Interviewer: The target is a menaquinone-dependent protoporphyrinogen IX dehydrogenase from Alphaproteobacteria, and the binder is a nanobody, each numbered sequentially along its chain.

Target: MPLIRLYAATHDGHTARIAERISARVETHGAATDIRVLQGGDEPDTAGADLLALVAAVRYGKHLPAAEAFAAKLAAIQQSTPVALASVCLTARKPNKRTAEENPYLRKLIARHQLNPVAAHAFAGKLDYPRYRFVDRQMIRLIMWITGGPTDGVSVIEYTDWSTVDSFADQLAAAVEPVAKAG

Starting nanobody: QVQLVESGGGLVQAGGSLRLSCAASGRTDEVDFMGWFRQAPGKERESVAAIDDDGSSTHYADSVKGRFTISRDNSKNTVYLQMNSLKPEDTAVYYCAAFPLDRLGDTGEYGYWGQGTQVTVSS

Here is the predicted structure of the unmutated complex.
């Protein structure tokens, strides 16, 4: 049974939900999965794994520090264990900003760490007004105004296109199938 | 690093028209929205109009609906504000801004801002 090991870098739990959805979808293909939440200082565990995936949130214009550190370590093992990347960022709400070439955060992550993933995709997360620590009042008003969102300060807007998450999971499952990937 | 250069401000009589331009350069692929803001003397800066990065949605302040139109030319990374039926209360410094949503909550100034252009509407 192929094993896909998923590493999630999450700050609000939504990226972990995306990783869980990928896991569930991969398992419908007959592959096993293992989900680990990055703590910082993590090492890639390739034991028994046919693919490692990094599912990483963007915050403050950058992937979370634990994800950046882990991505650098993936570069060292990717010749022997296939790797896949998923970025979770609000720019990916746009269908034309979801591939490694189109999404600036995913593109920069790949380039910075010289990664060669077998699959890479960006997914939109959620806009959660209550979770912003520093509130620029004009900027929050702008965001509410532009998004057509509620003005109550407690609302959440979820942009995730779950069908694209499932399609990515199907790609991962295909990448570990013996017929297609027995090389 | 996004640089914004505004043009088109000036003095106009009430009922007249002006067209503002904002040319964006640099790393614009992180920008999710561009917009126009204005600040009149003694008042807070307020939003006027905003447009999505591909032009698919536009937003207007109630005070300018039906009179102002925001648009963009994606081939030039340029956003326009067509201001018709101008009123003295439209007198302000108009600022262009560009916003990456994924930087929300970062320290310091959020977004990229132009230098501002004066619009003065005489009665």
């Amino acid at each position: 049974m192929p094993l896909i090991r998923l590493y999630a870098a999450t700050h609000d739990g939504h990226t972990a939900r995306i990783a869980e959805r990928i896991s569930a979808r991969v398992e419908t293909h007959g592959a096993a999965t293992d989900i680990r939440v990055l703590q910082g200082g993590d090492e890639p565990d390739t034991a028994g794994a046919d693919l490692l995936a990094l599912v990483a949130a963007v915050r403050y214009g950058k992937h979370l520090p634990a994800a950046e550190a882990f991505a650098a370590k993936l570069a060292a093992i990717q010749q022997s264990t296939p790797v896949a990347l998923a970025s979770v960022c609000l720019t990916a709400r746009k269908p034309n900003k979801r591939t490694a070439e189109e999404n600036p955060y995913l593109r920069k992550l790949i380039a910075r760490h010289q990664l060669n993933p077998v699959a890479a995709h960006a997914f939109a997360g959620k806009l959660d007004y209550p979770r912003y620590r520093f509130v620029d009042r004009q900027m929050i008003r702008l965001i509410m105004w532009i998004t057509g969102g509620p003005t109550d300060g407690v609302s959440v807007i979820e942009y995730t296109d779950w069908s694209t998450v499932d399609s990515f999971a199907d790609q991962l499952a295909a990448a570990v199938e013996p017929v297609a990937k027995a090389g | 690093q996004v640089q914004l250069v505004e043009s088109g401000g000036g003095l106009v009589q009430a009922g007249g028209s002006l067209r503002l331009s904002c040319a964006a350069s640099g790393r614009t692929d992180e920008v999710d929205f561009m917009g126009w803001f204005r600040q009149a003397p003694g008042k807070e800066r307020e939003s006027v109009a905003a447009i999505d990065d591909d032009g698919s949605s536009t937003h207007y302040a109630d005070s300018v609906k039906g009179r102002f139109t925001i648009s963009r030319d994606n081939s030039k990374n340029t956003v326009y504000l067509q201001m018709n039926s101008l009123k003295p209360e439209d007198t302000a410094v108009y600022y262009c801004a560009a916003f990456p949503l994924d930087r929300l909550g970062d320290t310091g100034e959020y977004g990229y801002w132009g230098q501002g252009t004066q619009v003065t509407v005489s009665s």

Where do they meet?

Designer: Every structure and outcome here is a model's prediction, not an experimental measurement. The nanobody's framework and CDR loops cover a hydrophobic target helix around M139 to I146. Its CDR3 residue D102 hydrogen-bonds to target Y60, G61, L90 and T91, while acidic residues in CDR1 and CDR2 meet target R93, K94, R107 and K108.

Interviewer: What happens with L104→I and Y110→F in CDR3?

Designer: The mutant comes out ahead in the prediction and becomes the reference. Binder 104 keeps target Y132 but loses I143, which F110 picks up alongside M139. Dropping the hydroxyl may suit this greasy surface, though neither substitution is isolated.

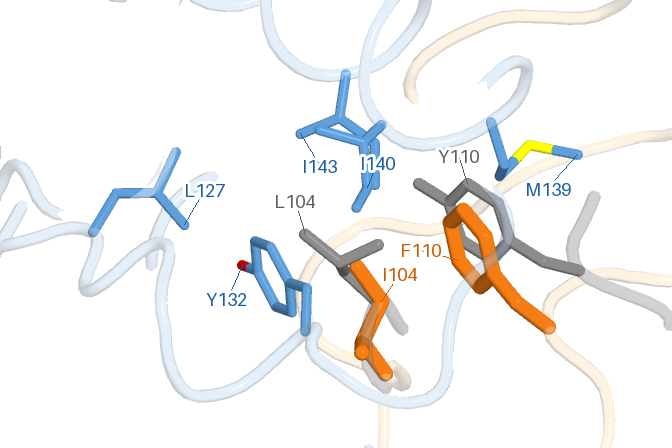
L104→I and Y110→F near target Y132, M139 and I143, with old side chains gray, new ones orange and target residues blue. The close-ups each come from a single predicted structure, whose polar contacts are dashed; the text counts only contacts that most of the models share.

Interviewer: And I51→P, D102→Y and F110→L?

Designer: They are expected to reduce affinity sharply, and the model cannot place the nanobody reliably. Binder I51 only grazed target W145, whereas F110 lay against the helix and D102 held a hydrogen-bond network that a bulky ring could disrupt.

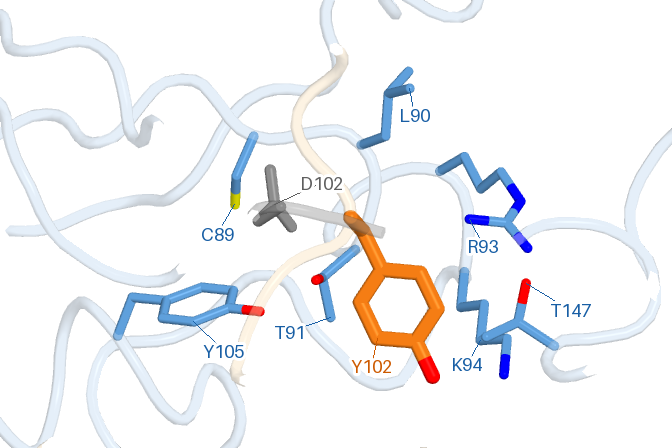
D102→Y near target L90, T91 and Y105.

Interviewer: How about T58→Y in CDR2 with D102→F?

Designer: This pair falls far behind in the prediction, with no dependable pose. Binder T58 hardly reached target W145, so suspicion again falls on an aromatic at 102, where phenylalanine offers no side-chain hydrogen bonds.

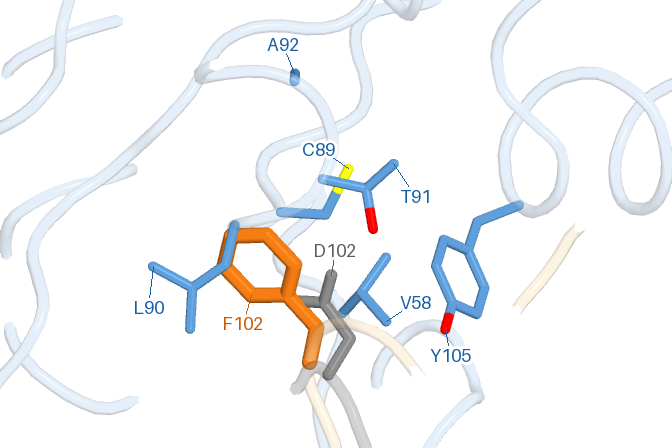
D102→F laid onto the reference pose, near target C89, L90 and T91.

Interviewer: What about F99→V and D106→A in CDR3?

Designer: Predicted affinity is essentially unchanged, so the reference stays. The smaller valine still rests on target M139, and alanine skims target Y60 as aspartate did.

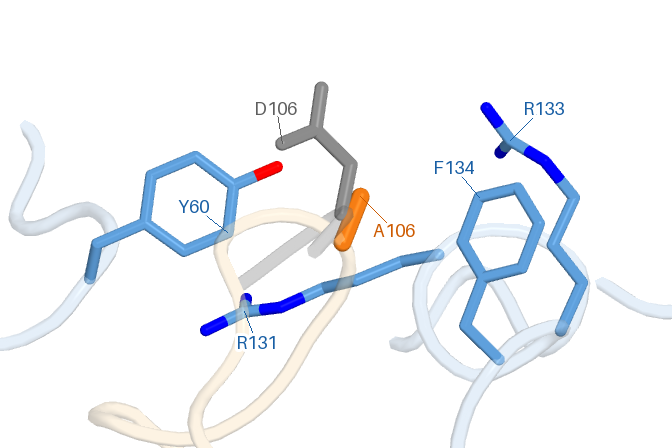
D106→A near target Y60 and F134.

Interviewer: And D106→A with T107→P?

Designer: That mutant is predicted to bind more tightly and is the new reference. Binder A106 now settles against target Y60, and L101 gains target L90 and I146. P107 makes no lasting contact, but may stiffen CDR3 into a shape that presents the alanine better.

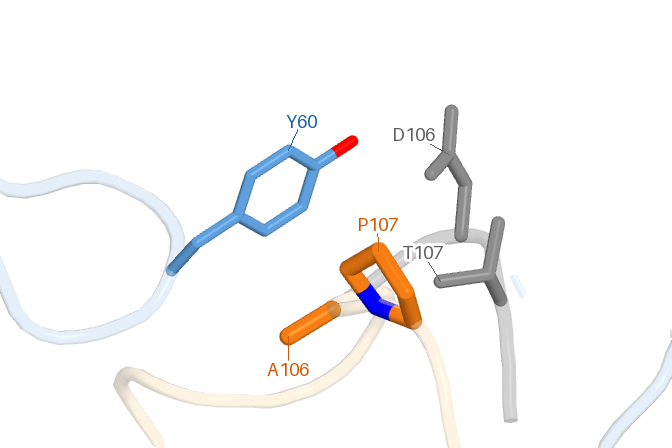
D106→A and T107→P near target Y60, with the old binder laid onto the new pose.

Interviewer: What do D29→V, A50→L and I104→W do?

Designer: The prediction puts them far behind, without a credible pose. Valine cannot form binder D29's salt bridges to target R107 and K108. The larger side chains may also crowd target W145 at position 50, and Y132 and I143 at 104.

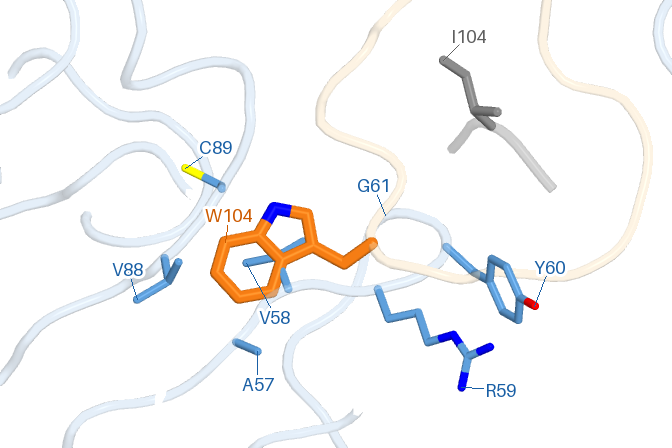
I104→W laid onto the reference pose, near target V58, R59 and Y60.

Interviewer: How do P100→V and G108→D fare in CDR3?

Designer: Much weaker binding is predicted, and the pose is uncertain. Binder P100 only brushed target Y105 and G108 had no stable partner, so contacts don't explain it. The loop's shape may be disturbed.

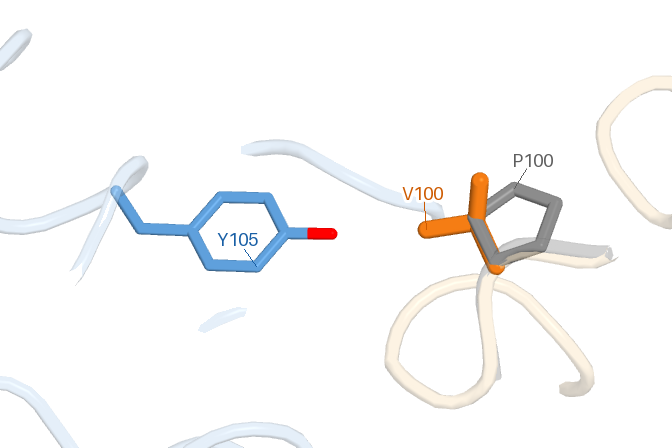
P100→V laid onto the reference pose, near target Y105.

Interviewer: And I51→L with G105→R?

Designer: The mutant is predicted to bind far more weakly. Binder R105 does lie against target Y60, which glycine hardly reached, but L51 has no steady partner. Elsewhere, binder D29 loses its salt bridge to target K108 and F33 leaves target W145. An added contact guarantees nothing.

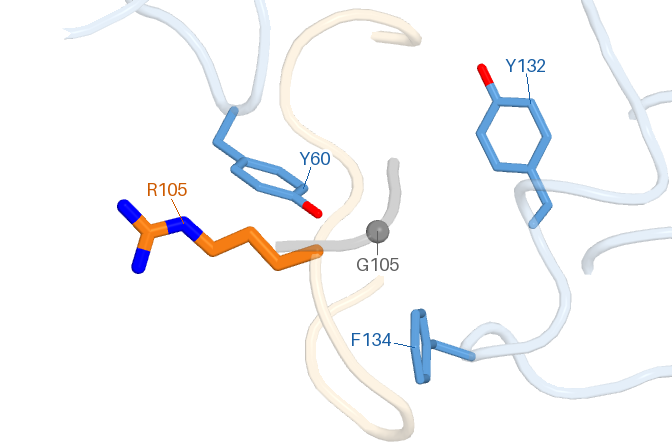
G105→R near target Y60, Y132 and F134.

Interviewer: What about A50→W and G105→P?

Designer: A large drop in affinity is expected, with no trustworthy pose. Tryptophan may not fit where binder A50 met target W145, and proline restricts a backbone that glycine left flexible beside target Y60.

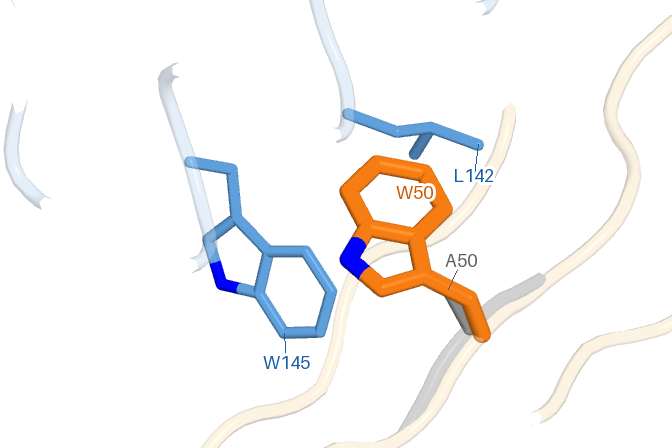
A50→W laid onto the reference pose, near target L142 and W145.

Interviewer: How about D102→E, I104→L and P107→S?

Designer: They come out behind in the prediction. Binder E102 keeps the hydrogen bonds but loses target V58, L104 keeps target Y132 and I143, and S107 remains without a partner. Binder R103 also leaves target Y60. Such modest changes don't single out a cause.

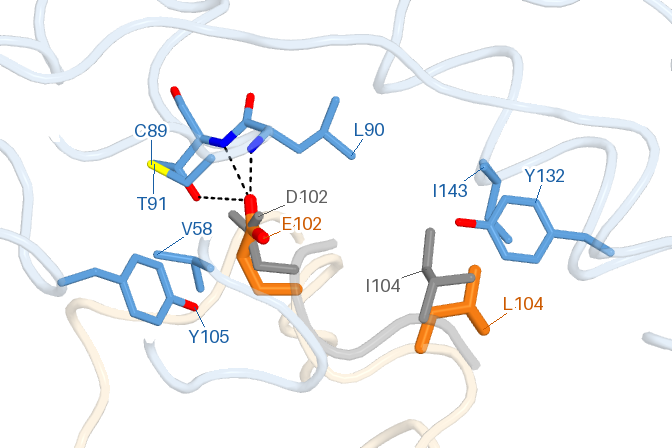
D102→E and I104→L near target L90, T91, Y132 and I143.

Interviewer: And D32→N in CDR1, with P100→V and E109→G?

Designer: This combination is expected to enhance affinity, and becomes the reference. Binder 32 trades a salt bridge with target R93 for a hydrogen bond to T91. The pose shifts, bringing binder F33 onto target R93 and T147, and A50 onto target I146. V100 and G109 contribute little contact. Valine is tolerated here, which suggests G108→D was the earlier problem.

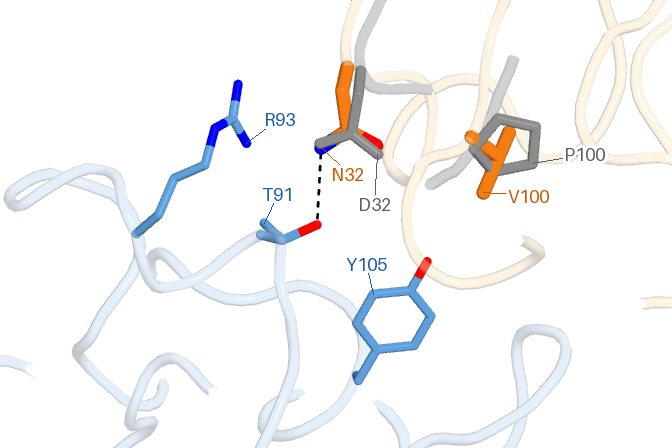
D32→N and P100→V near target T91, R93 and Y105.

Interviewer: What happens with F33→L, A50→Q and L101→G?

Designer: The mutant lands far behind in the prediction, with no reliable placement. It shrinks binder F33, which covered target R93, I143 and T147, strips L101's side chain from target L90 and R93, and adds polarity where A50 met target I146. Each could erode hydrophobic packing.

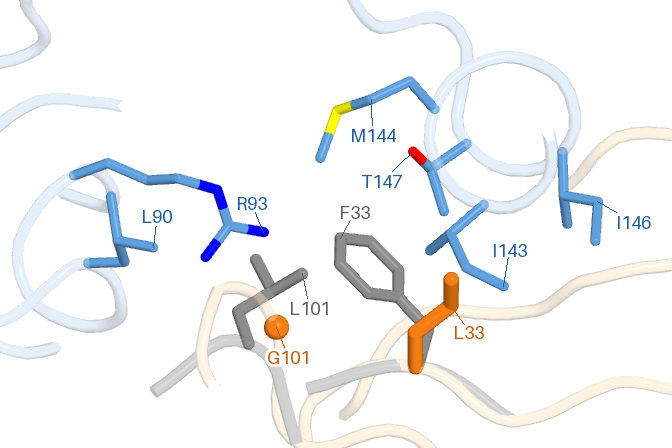
F33→L and L101→G laid onto the reference pose, near target L90, R93 and I143.

Interviewer: And D53→Y with I104→L?

Designer: These are predicted to weaken binding. Binder L104 keeps target Y132 and I140, but Y53 gives up salt bridges to target K94 and K97 and finds no replacement. Lost charge pairing is a plausible cause, though leucine isn't cleared.

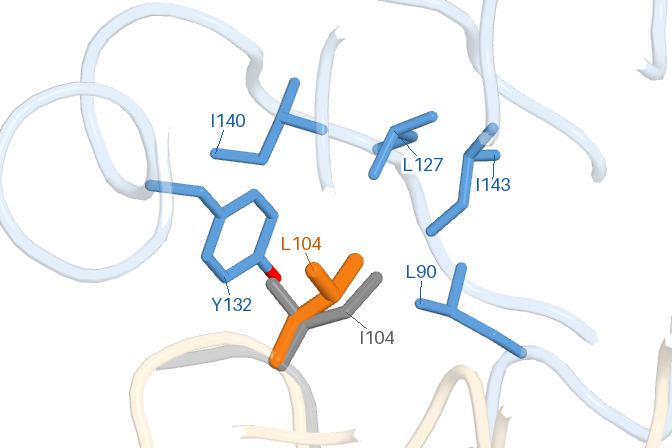
I104→L near target Y132, I140 and I143.

Interviewer: What about D29→L and S56→E?

Designer: Reduced affinity is expected. Binder L29 only grazes target P104 and R107, losing the salt bridges to R107 and K108. In CDR2, E56 forms no steady contact, although serine brushed target K94. Acidic charge seems useful only where it reaches a partner.

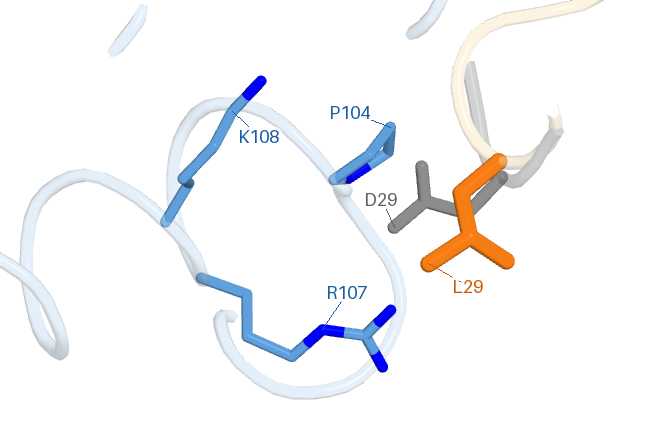
D29→L near target P104, R107 and K108.

Interviewer: How do D52→L and I104→H fare?

Designer: They are predicted to bind much more weakly, and no convincing pose emerges. Leucine cannot replace binder D52's salt bridge to target K94, and polar histidine may suit target Y132 and I140 less than isoleucine does.

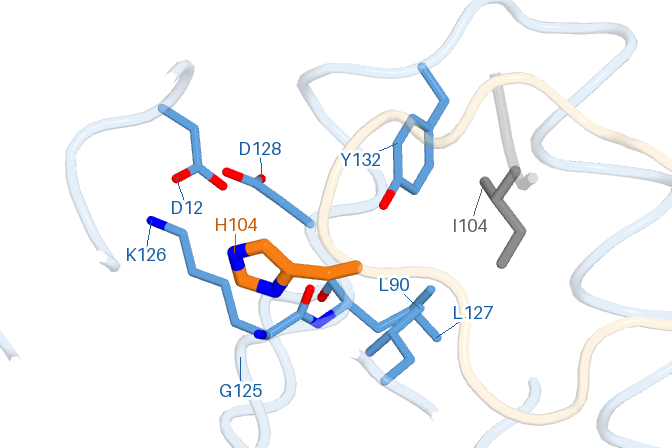
I104→H laid onto the reference pose, near target L90, L127 and Y132.

Interviewer: And D53→T, F99→Y and L101→H?

Designer: The prediction leaves them far behind, with the pose in doubt. Threonine removes the charge facing target K94 and K97. The other substitutions put polar groups where binder F99 met target I143 and L101 met target L90, which may be costly to bury.

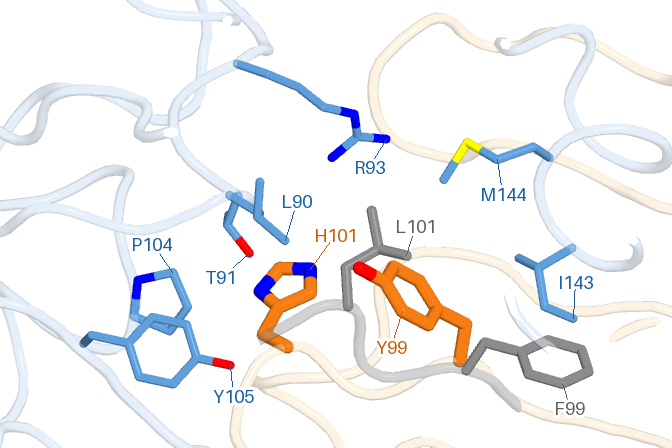
F99→Y and L101→H laid onto the reference pose, near target L90, R93 and I143.

Interviewer: What about D52→R with D53→G?

Designer: That is expected to reduce affinity greatly, again without a dependable pose. Both binder aspartates paired with target K94, and D53 also with K97. Arginine probably adds repulsion to the loss of those bridges.

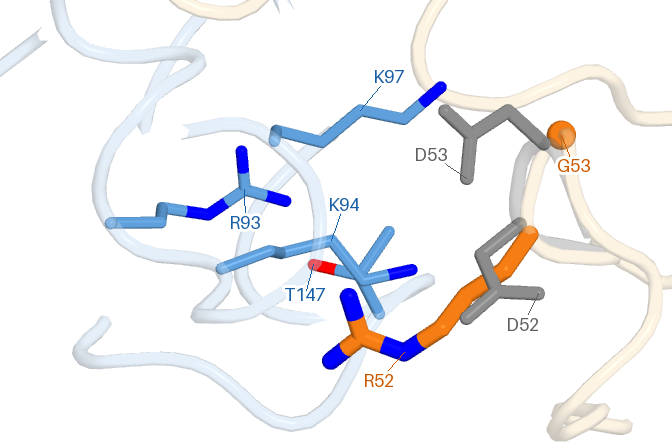
D52→R and D53→G laid onto the reference pose, near target R93, K94 and K97.

Interviewer: Which design is best overall?

Designer: The reference carrying D32→N, P100→V, L104→I, D106→A, T107→P, E109→G and Y110→F. It comes out far ahead of the start in the prediction, with a confidently modelled interface.

Its sequence: QVQLVESGGGLVQAGGSLRLSCAASGRTDEVNFMGWFRQAPGKERESVAAIDDDGSSTHYADSVKGRFTISRDNSKNTVYLQMNSLKPEDTAVYYCAAFVLDRIGAPGGFGYWGQGTQVTVSS

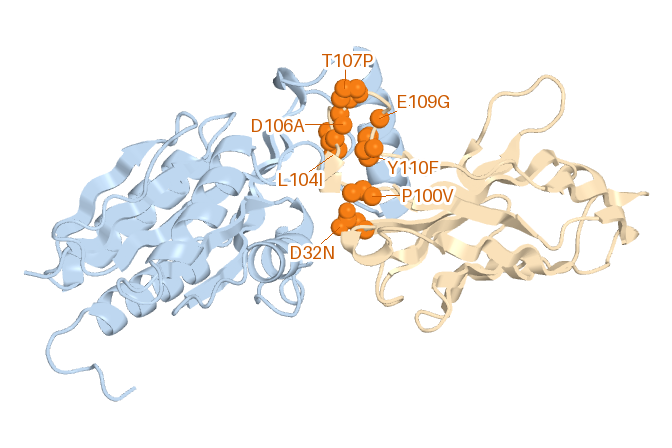
The final complex, with the target pale blue, the binder pale orange and side chains that differ from the start as orange spheres.

Interviewer: So what does this target want from a binder?

Designer: Substitutions came in groups, so single-position preferences are inferences. The predictions favor aspartate at binder 102, hydrogen-bonding around target L90 and T91. They favor acids at binder 29 and 30 facing target R107 and K108, and at 52 to 54 facing target K94 and K97. Neutral asparagine serves at binder 32.

Between these polar anchors, they favor nonpolar side chains: binder F33, F99 and F110 on target I143, L101 on target L90, I104 on target Y132 and I140, and small alanines at binder 50 and 106 against target I146 and Y60. They disfavor aromatics at binder 102, bulk at 50, polar rings in the hydrophobic patch, replacing the CDR3 glycines at 105 and 108, and removing the acids that pair with the target's basic rim.